The target is a Dabb family protein from a Clostridiales bacterium.

Target sequence: MVRHIVAWDFREEYSDDEQKMYGDKIKRELENLKNLIEGIVSIEVLTKAMFSSDADILLDCIFEDEEAYKVYQSHPEHQRVATYVVRPRTCNRKCFDYYMD

Starting minibinder sequence: NNMSLKELQVAFVKMKQEYGKVPGVAKDMAAMHKRLEKADSDTSEKEIEKLVKDFKALLAKAKAKKANQ

Predicted starting complex, target first:
Amino acid sequence: MVRHIVAWDFREEYSDDEQKMYGDKIKRELENLKNLIEGIVSIEVLTKAMFSSDADILLDCIFEDEEAYKVYQSHPEHQRVATYVVRPRTCNRKCFDYYMD
Amino acid sequence: NNMSLKELQVAFVKMKQEYGKVPGVAKDMAAMHKRLEKADSDTSEKEIEKLVKDFKALLAKAKAKKANQ
């Protein structure tokens, strides 16, 4: 299995209501990819960052194998969410990819 | 026709994947990308219909230009 973790900040200093609205949409759209893309073992998005967090949003995703992860990377549904849902509202993307046992 | 915004966004991603390197379409694709970035749940049905029509025209143009390579 492969683990793919991504951290982002919100692109701007949004109001609390805006952060909730944009965060909820990012979480919903990314987590729904499990229903649209084969080979996702689990997917969770965390948006309620504590003040001690260095990032605003975290994706934690596990794929069956490297091939499933490669299919996800180019998948039109993932690219739609990345391009039109995540990227307009986020910046400072950091990615952490690891083999799991 | 009656594509939702989400369906249009997916269709545009697929078009860029297949035709994005075809000469003569880059400017039109960049323009449509910017329109789709601005679109959201508040975008009128009429504007969505216009986006769909313009997408279909751009797809037809991209197909024709690729066929002439």
């Amino acid at each position: 299995m492969v683990r793919h973790i991504v951290a982002w900040d919100f692109r701007e200093e949004y109001s609390d209501d805006e952060q909730k609205m944009y965060g909820d949409k990012i979480k919903r759209e990314l987590e729904n990819l499990k229903n649209l893309i084969e080979g996702i073992v689990s997917i969770e998005v965390l948006t309620k960052a504590m003040f001690s967090s260095d990032a605003d949003i975290l994706l934690d995703c596990i794929f069956e194998d490297e091939e499933a992860y490669k299919v996800y990377q180019s998948h039109p549904e993932h690219q739609r969410v990345a391009t039109y849902v995540v990227r307009p509202r986020t910046c400072n993307r950091k990615c952490f990819d690891y083999y799991m046992d | 026709n009656n594509m939702s915004l989400k369906e249009l966004q997916v269709a545009f991603v697929k078009m860029k994947q297949e035709y994005g390197k075809v000469p003569g379409v880059a400017k039109d694709m960049a323009a449509m990308h910017k329109r789709l970035e601005k679109a959201d749940s508040d975008t009128s049905e009429k504007e969505i219909e216009k986006l769909v029509k313009d997408f279909k025209a751009l797809l037809a143009k991209a197909k024709a230009k690729k066929a002439n390579q």

All structures and binding outcomes described here are computational estimates, and none has been measured.

## Candidate 1: position 17

Changing the binder's glutamine 17 to leucine is predicted to be deleterious. In the starting design, Gln17 reaches from helix 1 to hydrogen bond with the target's Gln79 and the backbone of its Ser74. Leucine has no polar group to offer either partner, and the model cannot place this candidate with confidence. The amide probably helps fix this end of the helix. The starting design remains the running best.

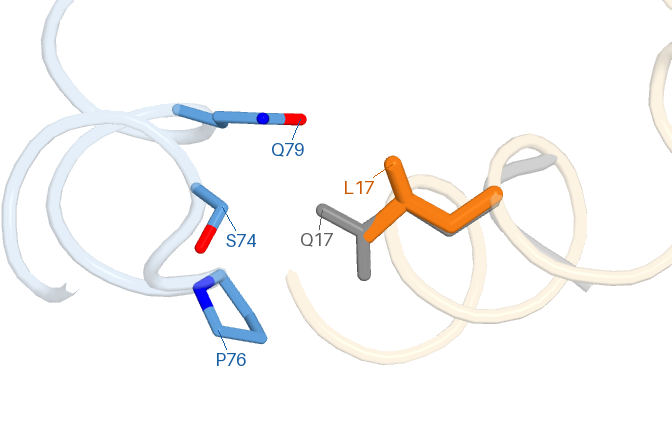
Glutamine 17 to leucine beside target Ser74, Pro76 and Gln79, with the old side chain in gray, the new one in orange and the target's residues in blue. Each close-up shows one of several predicted models, with close polar atoms joined by dashes; the description keeps to bonds found in a majority of the models.

## Candidate 2: positions 40 and 41

With aspartate 40 to glutamate and serine 41 to tryptophan, both in binder helix 2, the modelled interface improves greatly. Neither original residue keeps a steady hold on the target. Glu40, a methylene longer than aspartate, forms salt bridges with target Lys25 and Arg80, makes a backbone hydrogen bond to Lys25, and lies against Lys25, Tyr84 and Val85. It does so despite the like charge of target Glu29 nearby.

Trp41 spreads its indole across target Tyr22, Lys25, Val85 and Arg89 and hydrogen bonds to the backbone of Tyr84. The binder's Glu37 also picks up a contact with target Pro88. Charge pairing and a broad buried surface plausibly both contribute, though their shares cannot be separated here. This candidate becomes the running best.

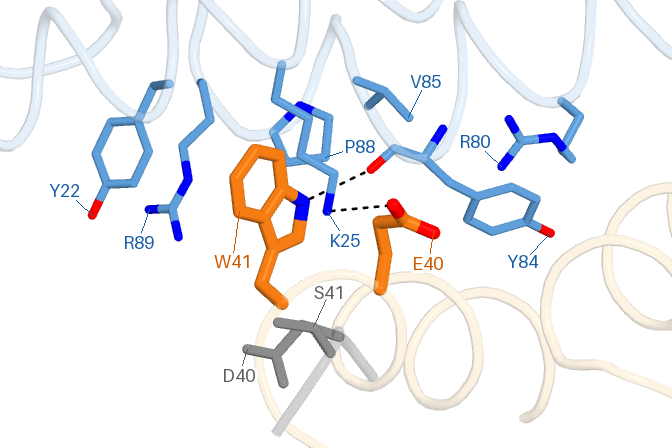
Aspartate 40 to glutamate and serine 41 to tryptophan, with target Tyr22, Lys25, Arg80, Tyr84, Val85 and Arg89.

## Candidate 3: position 37

Glutamate 37 to glutamine, in binder helix 2, is computed to be unfavorable. Glu37 rests against target Tyr84 and Pro88. Glutamine keeps that packing and adds a hydrogen bond to the backbone of target Thr83, so the contacts do not explain the decline. An extra hydrogen bond is no guarantee of a better prediction, and Glu37 stays.

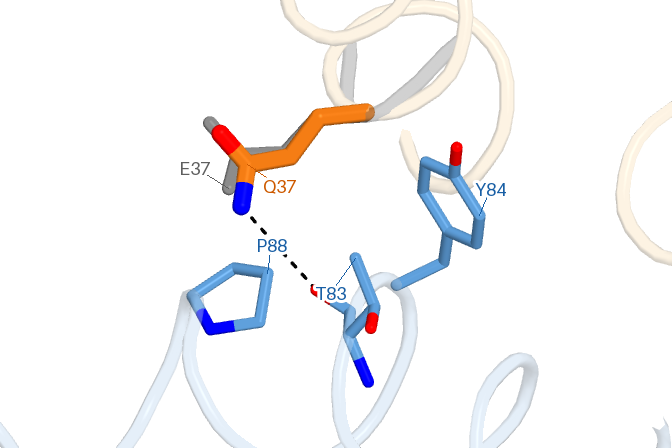
Glutamate 37 to glutamine, with target Thr83, Tyr84 and Pro88.

## Candidate 4: positions 6 and 41

Combining lysine 6 to glutamate with tryptophan 41 to proline makes the design far less likely to bind, by the model. In helix 1, the binder's Lys6 forms a salt bridge with target Glu29. Glu6 still leans on target Arg80 but now sets acid beside acid.

In helix 2, Pro41 retains none of the tryptophan's contacts, and the neighboring Glu40 loses its hold on target Lys25. Proline lacks both the large ring and the backbone NH that a helix normally uses, so it may disturb this whole stretch. Either substitution could be costly, and neither is kept.

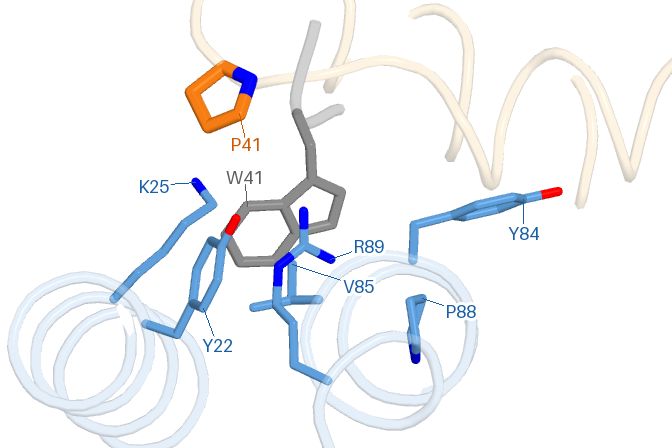
Tryptophan 41 to proline, with target Tyr22, Lys25, Tyr84, Val85, Pro88 and Arg89.

## Candidate 5: position 9

The modelled interface deteriorates sharply when the binder's glutamine 9 becomes glutamate. In the running best, Gln9 on helix 1 hydrogen bonds to target Arg80 and packs against both Arg80 and Tyr84. An acid might seem a natural partner for arginine, yet no reliable pose emerges. One possibility is that a charge is hard to bury here, particularly with the binder's Glu40 already paired to the same arginine. Gln9 is retained.

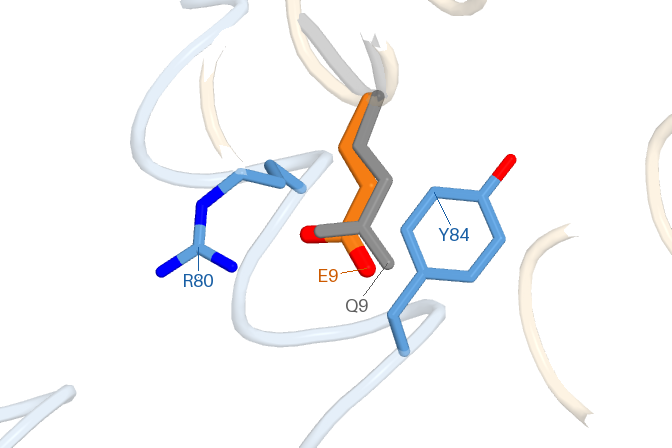
Glutamine 9 to glutamate, with the variant laid onto the earlier design's pose beside target Arg80 and Tyr84.

## Candidate 6: positions 9 and 37

Glutamine 9 to leucine together with glutamate 37 to lysine is predicted to be strongly deleterious. The binder's Leu9 still packs against target Arg80 and Tyr84 but cannot hydrogen bond to the arginine. Lys37 covers target Tyr84 and Pro88 as glutamate did, with the opposite charge.

Elsewhere on the binder, Glu40 loses its salt bridge to target Arg80, while His33 gains packing and a hydrogen bond with target Tyr84. The weakened polar network around Arg80 is a plausible cause, although the charge reversal may contribute too. The running best is unchanged.

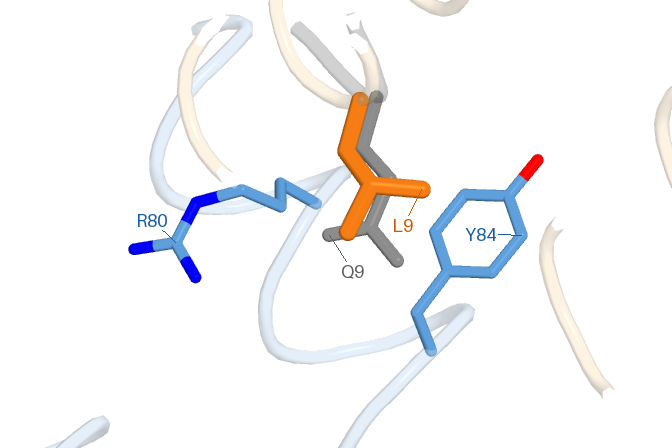
Glutamine 9 to leucine, with target Arg80 and Tyr84.

## Candidate 7: positions 6 and 55

Lysine 6 to serine, paired with phenylalanine 55 to tyrosine, is computed to be favorable. The binder's Ser6 still touches target Arg80. It gives up the salt bridge with target Glu29, but it also removes a positive charge from beside that arginine, and the relief may outweigh the loss.

Binder position 55, in helix 3, has no steady target contact as either aromatic residue. Any effect there would presumably be indirect, and neither substitution can be credited alone. Both enter the running best.

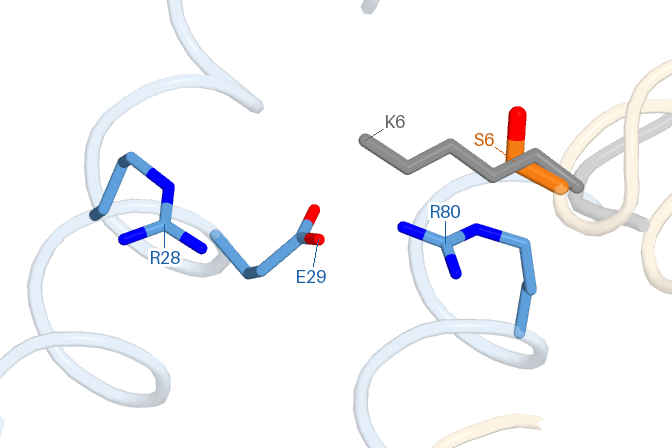
Lysine 6 to serine, with target Arg28, Glu29 and Arg80.

## Candidate 8: position 37

On this updated background, glutamate 37 to glutamine leaves the binder less likely to bind, by the model. Gln37 packs against target Tyr84 and Pro88 just as glutamate does, this time without the hydrogen bond to target Thr83. The matching result on two backgrounds suggests that the negative charge matters, although no salt bridge accounts for it. Glu37 is kept.

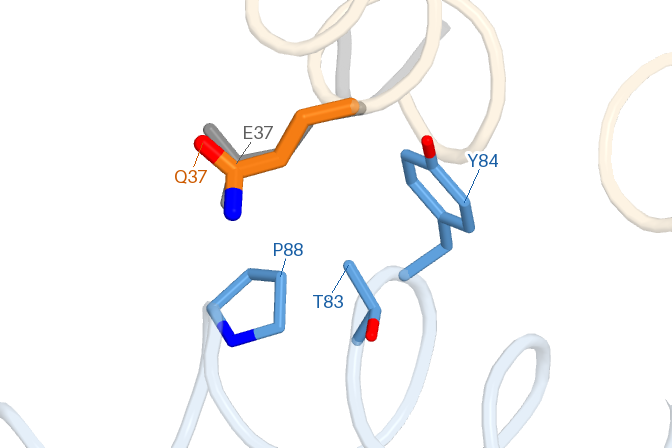
Glutamate 37 to glutamine beside target Thr83, Tyr84 and Pro88.

## Candidate 9: positions 10 and 41

For valine 10 to aspartate with tryptophan 41 to alanine, the computed outcome is highly unfavorable. The binder's Val10 offers a small nonpolar surface to target Arg80, and aspartate replaces it with a charge that is also poorly suited to a helix. Alanine's methyl group cannot span the patch that Trp41 covers, from target Tyr22 to Arg89. The model finds no convincing placement, so the damage cannot be traced to one site. Both substitutions are dropped.

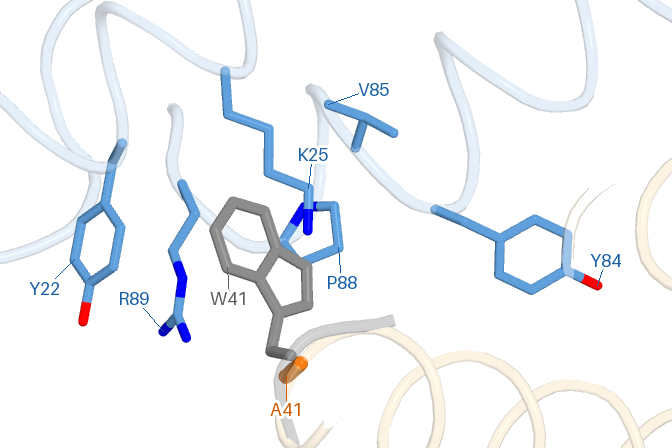
Tryptophan 41 to alanine, with the variant laid onto the earlier design's pose near target Tyr22, Lys25, Tyr84, Val85 and Arg89.

## Candidate 10: positions 12 and 40

Taking phenylalanine 12 to tryptophan and glutamate 40 to aspartate makes the modelled interface deteriorate severely. The binder's Phe12, on helix 1, only grazes target Tyr84, and a larger ring might crowd its surroundings. Asp40 keeps the charge of Glu40 but may be too short to bridge target Lys25 and Arg80, in keeping with its lack of steady contact in the starting design. The pose is too uncertain to confirm either idea, and the running best stands.

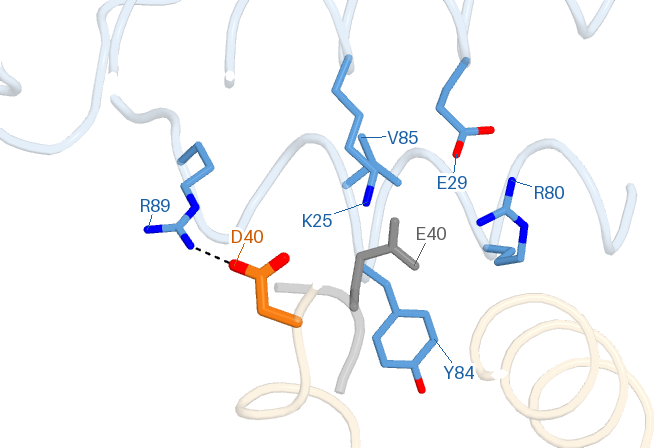
Glutamate 40 to aspartate, with target Lys25, Glu29, Arg80, Tyr84 and Val85.

## Candidate 11: positions 9 and 36

Glutamine 9 to isoleucine and leucine 36 to isoleucine are together predicted to be very deleterious. The binder's Gln9 and Leu36 pack against target Tyr84 from helices 1 and 2, respectively. Isoleucine cannot reproduce the hydrogen bond from Gln9 to target Arg80, and at both positions it moves bulk toward the backbone, which may spoil the fit around the tyrosine. No dependable pose is obtained, and neither substitution is carried forward.

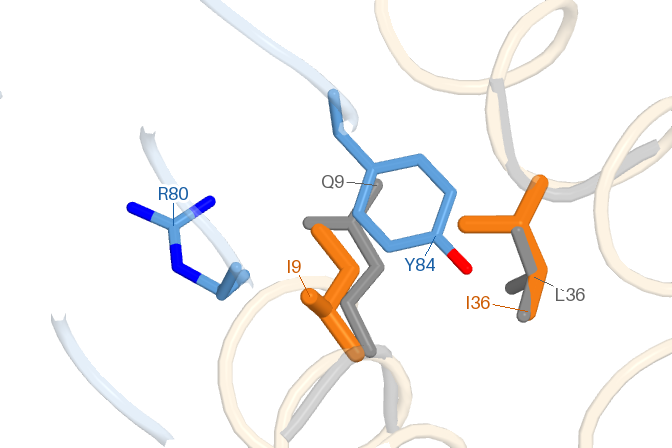
Glutamine 9 to isoleucine and leucine 36 to isoleucine, with the variant laid onto the earlier design's pose beside target Arg80 and Tyr84.

## Candidate 12: positions 37 and 40

A candidate carrying glutamate 37 to alanine and glutamate 40 to asparagine is much less likely to bind, by the model. The binder's Ala37 still meets target Tyr84 but falls short of Pro88. Asn40, shorter than glutamate and uncharged, makes no lasting contact, so the salt bridges to target Lys25 and Arg80 disappear.

The loss spreads: the binder's Trp41 no longer packs against target Lys25 or Val85, and its Gln9 loses the hydrogen bond to target Arg80. This suggests that the glutamates help seat their neighbors, and both stay.

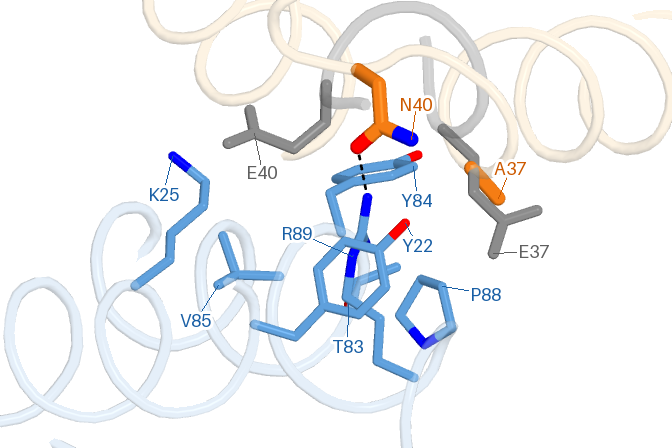
Glutamate 40 to asparagine and glutamate 37 to alanine, with target Tyr22, Lys25, Tyr84, Val85 and Pro88.

## Candidate 13: positions 10 and 36

Valine 10 to isoleucine with leucine 36 to isoleucine is computed to be markedly unfavorable. The binder's Ile10 keeps valine's contact with target Arg80 and also reaches Pro76 and Glu77, while Ile36 still lies against target Tyr84. Nothing in these contacts explains so large a drop. Ile36 also appears in candidate 11, which makes it a suspect, but it is never tested alone. The running best keeps Val10 and Leu36.

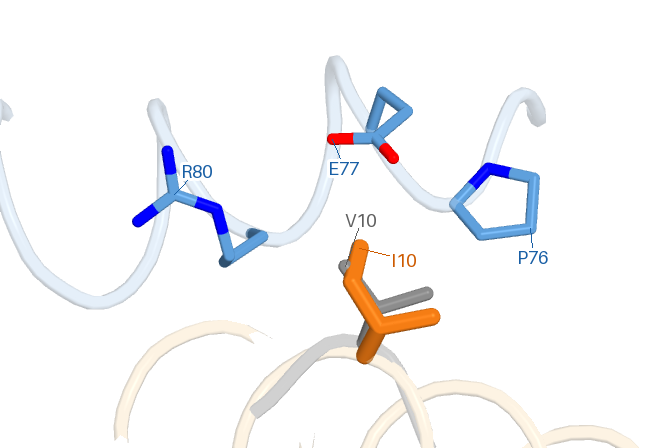
Valine 10 to isoleucine, with target Pro76, Glu77 and Arg80.

## Candidate 14: positions 10 and 40

When valine 10 to glutamate accompanies glutamate 40 to aspartate, the modelled interface deteriorates badly. The model cannot settle on a pose. The binder's Glu10 could in principle pair with target Arg80, but it replaces nonpolar packing and may come near the acidic target Glu77. Asp40 again shortens the side chain that reaches target Lys25 and Arg80. Either could be responsible, and both are set aside.

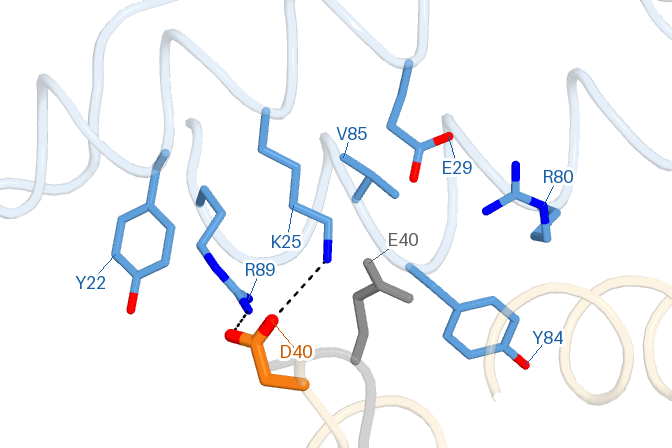
Glutamate 40 to aspartate among target Tyr22, Lys25, Glu29, Arg80, Tyr84, Val85 and Arg89.

## Candidate 15: position 33

Histidine 33 to aspartate, in binder helix 2, is predicted to be beneficial. In the running best, His33 simply packs against target Tyr84. Asp33 preserves that contact and adds a hydrogen bond to the same residue. A carboxylate is a good acceptor for a tyrosine hydroxyl, which offers a reasonable explanation, and here the gain belongs to a single substitution. Asp33 joins the running best.

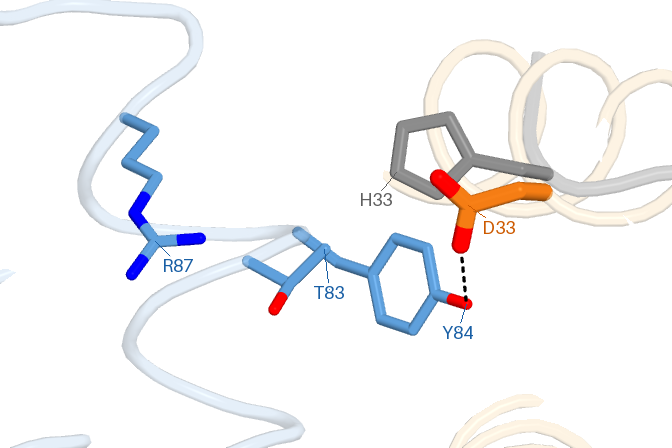
Histidine 33 to aspartate, with target Thr83, Tyr84 and Arg87.

## Candidate 16: position 2

Asparagine 2 to serine is predicted to be neutral. This position sits in the loop at the binder's amino terminus, and neither side chain engages the target steadily. Exchanging small polar residues there would be expected to matter little. The running best keeps Asn2.

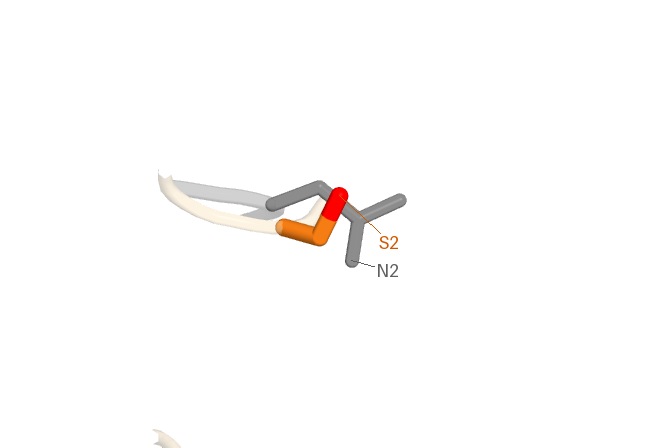
Asparagine 2 to serine, with no target residue close enough to be drawn.

## The resulting design

The best design overall is candidate 15, which carries lysine 6 to serine, histidine 33 to aspartate, aspartate 40 to glutamate, serine 41 to tryptophan and phenylalanine 55 to tyrosine. Its interface is modelled with confidence, and by the model it is far more likely to bind than the starting design.

Final sequence: NNMSLSELQVAFVKMKQEYGKVPGVAKDMAAMDKRLEKAEWDTSEKEIEKLVKDYKALLAKAKAKKANQ

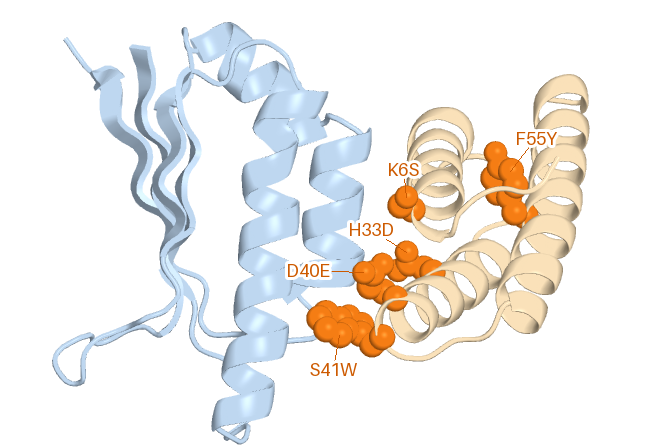
The whole final complex, with the target in pale blue, the binder in pale orange and the side chains that differ from the start as orange spheres.

## What this target wants

The predictions favor a binder that surrounds target Arg80 and Tyr84 with two helices. On binder helix 2, they favor a long acidic side chain at 40 to reach target Lys25 and Arg80, and a large aromatic at 41 to cover target Tyr22, Lys25, Val85 and Arg89. Around target Tyr84, the preferred binder residues are a hydrogen-bond acceptor such as Asp33, a nonpolar Leu36, and Glu37 with its charge intact.

On binder helix 1, the predictions favor neutral amides: Gln9 for target Arg80, and Gln17 for target Ser74 and Gln79. The binder's Val10 supplies compact packing against target Glu77 and Arg80, while its Val13 and Lys14, never varied, rest on target Pro76. A small, uncharged residue appears to suit binder position 6, though serine is seen only alongside Tyr55.

The clearest binder substitutions to avoid are glutamate at 9, leucine at 17 and glutamine at 37, each computed to be unfavorable on its own. Shortening 40, replacing the ring at 41, placing an acid at 6 or 10, and introducing isoleucine at 9, 10 or 36 also accompany large predicted losses, although that evidence comes only from paired substitutions.